User: The target is the CRAL-TRIO domain of SEC14 cytosolic factor from Saccharomyces cerevisiae.

Target sequence: EKPLIAKFYPQYYHKTDKDGRPVYFEELGAVNLHEMNKVTSEERMLKNLVWEYESVVQYRLPACSRAAGHLVETSCTIMDLKGISISSAYSVMSYVREASYISQNYYPERMGKFYIINAPFGFSTAFRLFKPFLDPVTVSKIFILGSSYQKELLKQIPAENLPVKFGGKSEVDE

Starting minibinder: NKEIDNLIKELIKQMRKFKKETKRKKKSGEISEDQDERKDDIIFRLIIYLAIVLVGVDTGDPKELIKSLKFIIESVKSLM

All structures and binding effects here are computational predictions, not measurements.

The first step changes binder lysine 19 to tyrosine and valine 55 to methionine. Lys19 hydrogen-bonds to the target's Pro132 backbone, and Val55 touches its Pro120, Gly122 and Phe123. What happens?

Model: The pair gives a slight predicted loss, so the parent stays. Tyr19 trades the hydrogen bond for contact with target Phe133, while Met55 keeps valine's partners. Either change could be responsible.

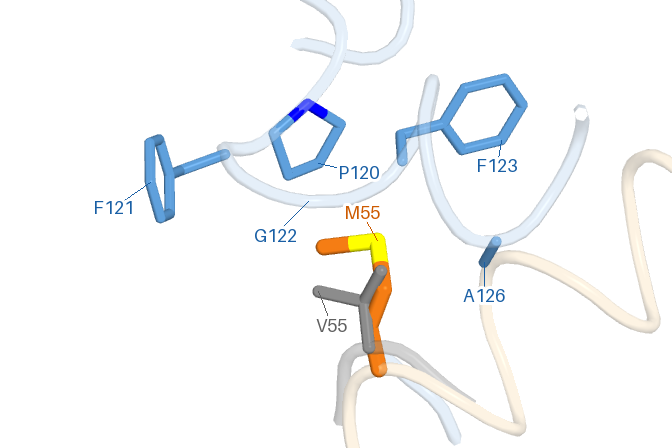
Valine 55 to methionine near target Pro120 and Phe123, with the old side chain gray, the new orange and target residues blue. Only one of the repeated predictions is pictured each time, with dashes for its possible hydrogen bonds; the discussion ignores those that don't recur across predictions.

User: What about isoleucine 12 to leucine, aspartate 41 to glutamate and phenylalanine 44 to leucine? Ile12 and Asp41 only graze the target, while Phe44, on helix 2, sits among target Met111, Phe114, Ile116, Phe127, Leu134 and Ile142.

Model: This is computed to be probably unfavorable and is dropped. Leu12 meets target Phe133 and Glu41 hydrogen-bonds to the target's Met111 backbone, but Leu44 misses Ile116. Poorer filling of that pocket may outweigh the additions.

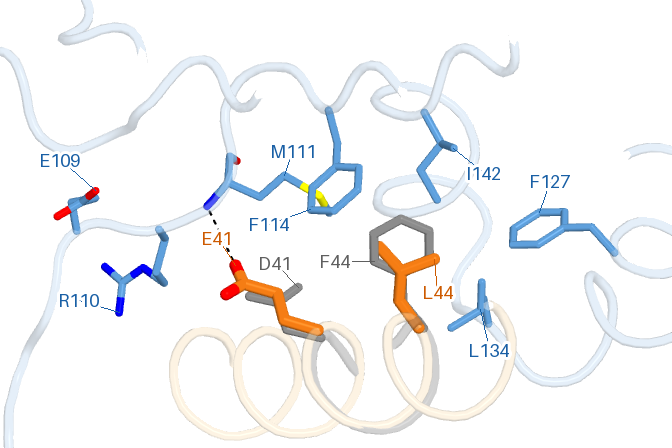
Phenylalanine 44 to leucine and aspartate 41 to glutamate, near target Met111, Phe114 and Phe127.

User: On helix 3, Lys67 rests against target Tyr90. How does lysine 67 to leucine fare?

Model: It is predicted to be neutral, and the parent stands. Leu67 hardly reaches Tyr90, suggesting that this contact contributes little.

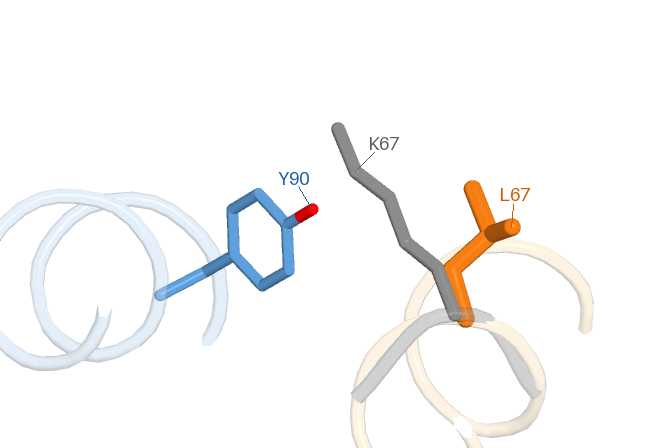
Lysine 67 to leucine beside target Tyr90.

User: And phenylalanine 44 to tyrosine, in the hydrophobic pocket around target Phe114 and Phe127?

Model: That is predicted to destabilize the complex greatly. Tyr44 loses target Ile116 and Phe127, probably because its hydroxyl is costly to bury among nonpolar side chains.

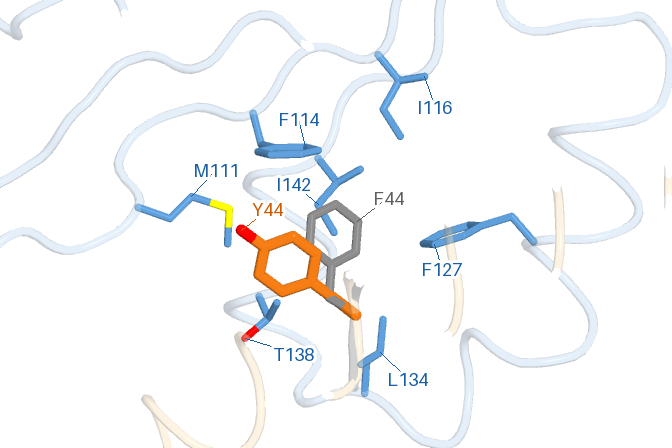
Phenylalanine 44 to tyrosine among target Phe114, Ile116 and Phe127.

User: What does phenylalanine 44 to leucine do alone in that pocket?

Model: It is a predicted loss, so Phe44 stays. Leu44 no longer reaches target Met111 or Ile116. Being hydrophobic seems insufficient here without the size of the ring.

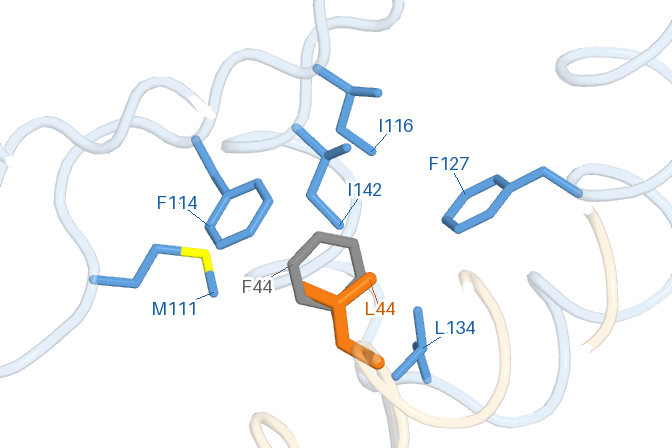
Phenylalanine 44 to leucine among target Met111, Phe114 and Ile116.

User: Next come arginine 45 to methionine, isoleucine 47 to tryptophan and glutamate 64 to valine. Arg45 forms a salt bridge with target Glu26, Ile47 touches target Phe127, Phe130 and Leu134, and Glu64 touches target Ile86. What follows?

Model: The set is computed to be strongly unfavorable and is discarded. The binder cannot be placed reliably, so its new contacts are unknown. Removing the salt bridge or crowding in tryptophan could explain it, but no change is isolated.

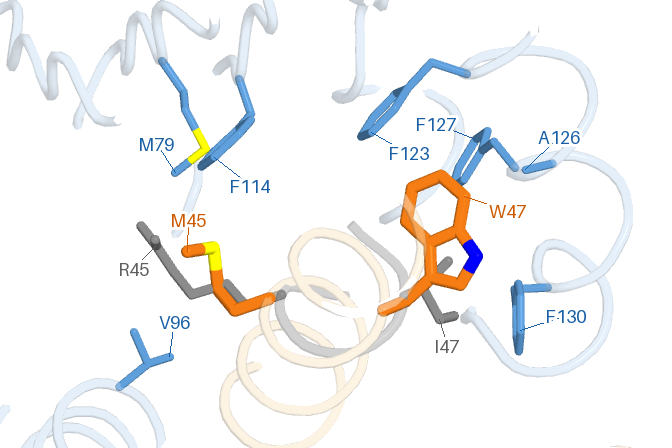
Isoleucine 47 to tryptophan and arginine 45 to methionine, with target Val96, Phe127 and Phe130.

User: How about just isoleucine 47 to phenylalanine, against target Phe127, Phe130 and Leu134?

Model: It is predicted to be deleterious. Phe47 keeps those partners and adds target Phe133, but binder Arg16 loses Phe133 and binder Ile43 loses Leu134. The ring may displace its neighbors.

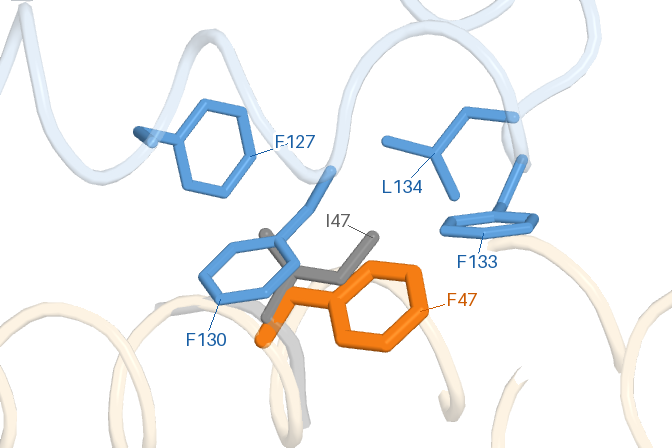
Isoleucine 47 to phenylalanine near target Phe127, Phe130, Phe133 and Leu134.

User: Binder Ile48 contacts target Met79, Phe114, Ile116 and Phe123. What comes of isoleucine 48 to phenylalanine?

Model: This change is predicted to destabilize the complex. Phe48 exchanges target Phe114 for Leu28, the binder shifts, and its Arg45 loses the salt bridge to target Glu26. The ring apparently needs more room than the original pose allows.

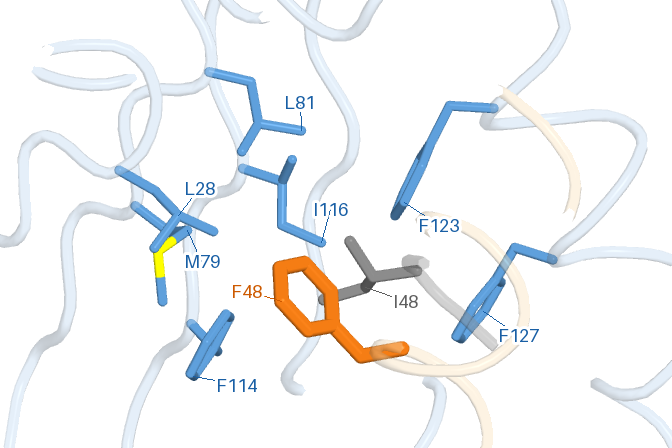
Isoleucine 48 to phenylalanine among target Leu28, Met79, Ile116 and Phe123.

User: What of arginine 38 to leucine with lysine 67 to phenylalanine? Arg38 hydrogen-bonds to the target's Tyr53 and Asn105 backbone, and Lys67 touches its Tyr90.

Model: Together they are predicted to be neutral and are not kept. Leu38 lies against target Ser103 and Pro108, and Phe67 still meets Tyr90. New packing may offset the lost hydrogen bonds.

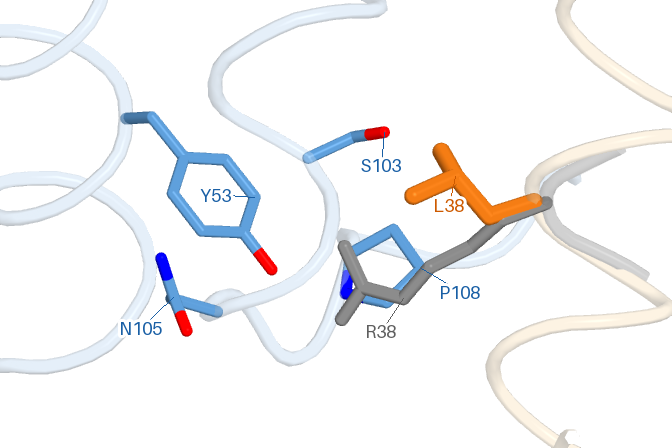
Arginine 38 to leucine near target Tyr53, Ser103, Asn105 and Pro108.

User: And tyrosine 49 to tryptophan with alanine 51 to isoleucine? Tyr49 touches target Ala89, Tyr90 and Met93, while Ala51 faces target Phe123, Ala126 and Phe127.

Model: The result is a predicted loss. Trp49 keeps Met93 but otherwise moves to target Leu28, Ile84 and Val92, and Ile51 adds target Phe130. Binder Phe44 and Ile48 each lose a partner, so the combined bulk may disturb the central packing.

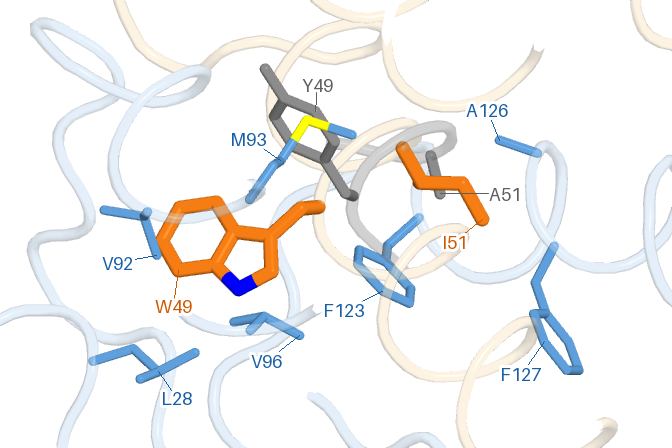
Tyrosine 49 to tryptophan and alanine 51 to isoleucine, near target Met93, Phe123 and Ala126.

User: Binder Ile42 leans on target Tyr107. What does isoleucine 42 to methionine do?

Model: It is predicted to stabilize the complex, and this variant becomes the parent. Met42 contacts target Val96 instead. Its longer, flexible side chain plausibly reaches a nonpolar patch that branched isoleucine cannot.

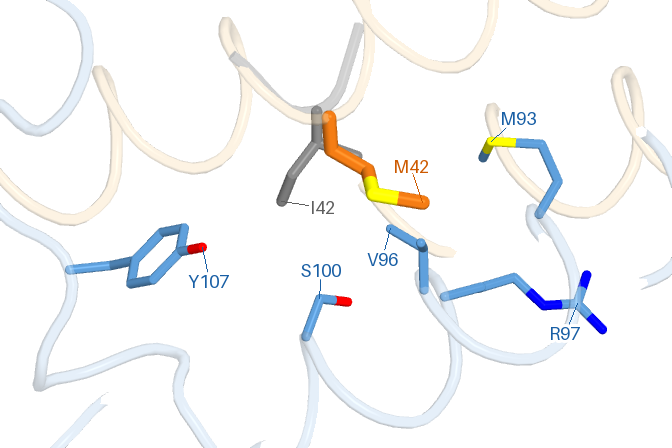
Isoleucine 42 to methionine near target Val96 and Tyr107.

User: What about aspartate 36 to tyrosine and glycine 56 to tyrosine? In this parent, Asp36 has no consistent partner, and Gly56 just brushes target Ile86.

Model: They bring a slight predicted gain, and both carry forward. Tyr36 lies against target Asp135 and hydrogen-bonds to it. Tyr56 touches target Ile86 and hydrogen-bonds to the target's Ile84 backbone. Extending the interface at either end of helix 2 may help, though the two effects cannot be separated.

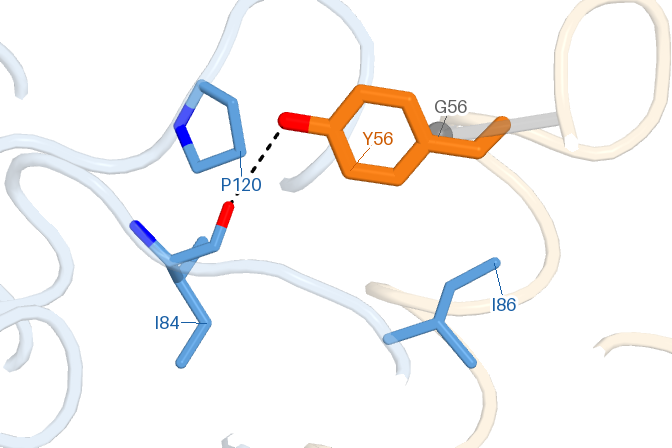
Glycine 56 to tyrosine near target Ile84, Ile86 and Pro120.

User: Now take isoleucine 12 to leucine, arginine 38 to glycine and aspartate 40 to glutamine. Here Ile12 touches target Phe130, and Arg38 makes only glancing contacts. Asp40 touches target Leu134 and hydrogen-bonds to the target's Thr138 and Asp135 backbone. How does this step compare?

Model: It is computed to be slightly favorable and becomes the parent. Leu12 adds target Phe133, Gly38 makes almost no contact, and Gln40 preserves both hydrogen bonds. Removing a negative charge beside target Asp135 could help, but the credit belongs to the group.

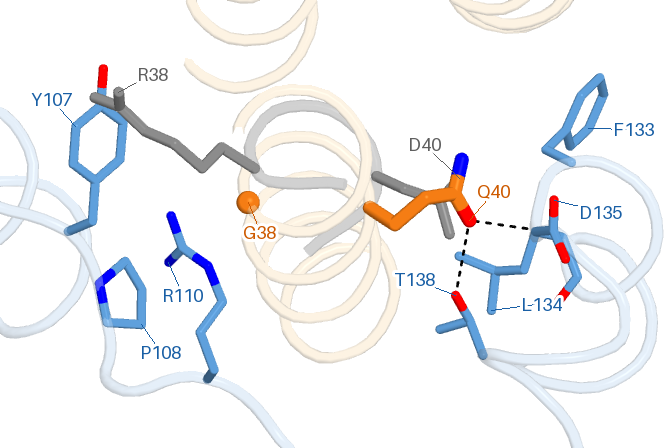
Aspartate 40 to glutamine and arginine 38 to glycine, near target Arg110, Asp135 and Thr138.

User: Binder Tyr49 still touches target Ala89, Tyr90 and Met93. What about tyrosine 49 to phenylalanine?

Model: It is predicted to be slightly beneficial and is kept. Phe49 has the same partners, so its contacts do not explain the difference. Perhaps this largely nonpolar patch prefers a ring without a hydroxyl.

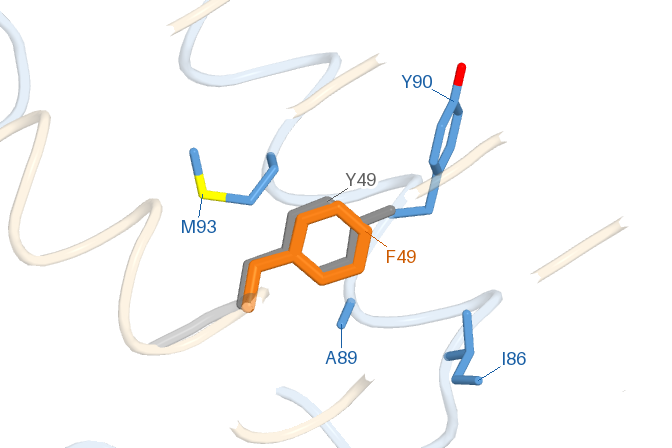
Tyrosine 49 to phenylalanine beside target Ala89, Tyr90 and Met93.

User: Which design ranks highest, and what does this target want from a binder?

Model: The latest parent ranks highest, with a large predicted gain over the start. It carries Leu12, Tyr36, Gly38, Gln40, Met42, Phe49 and Tyr56.

Final sequence: NKEIDNLIKELLKQMRKFKKETKRKKKSGEISEDQYEGKQDMIFRLIIFLAIVLVYVDTGDPKELIKSLKFIIESVKSLM

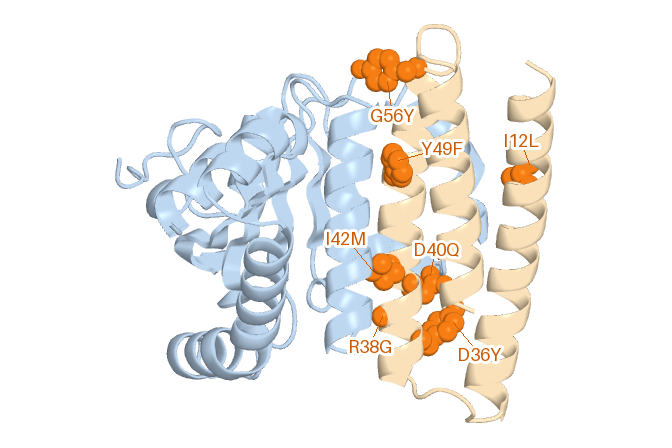
The whole final complex, with the target pale blue, the binder pale orange and side chains that differ from the start as orange spheres.

The predictions favor a closely fitted hydrophobic helix 2. At its center, binder Phe44 fills the pocket around target Phe114 and Phe127, with medium-sized Ile47 and Ile48 alongside. Flexible methionine suits position 42, and a plain aromatic ring suits 49. The other helices add support, with binder Leu12 and Met15 on target Phe133 and binder Phe71 on target Tyr90 and Met93.

Around that core, the favored design pairs Arg45 with target Glu26, offers uncharged hydrogen-bonding side chains at 36 and 40 near target Asp135, and places Tyr56 against target Ile86. Binder positions 38 and 67 appear tolerant.

The predictions argue against leucine or tyrosine at 44 and aromatic bulk at 47 or 48. Enlarging 49 and 51 together is also disfavored, even though the larger side chains reach more of the target.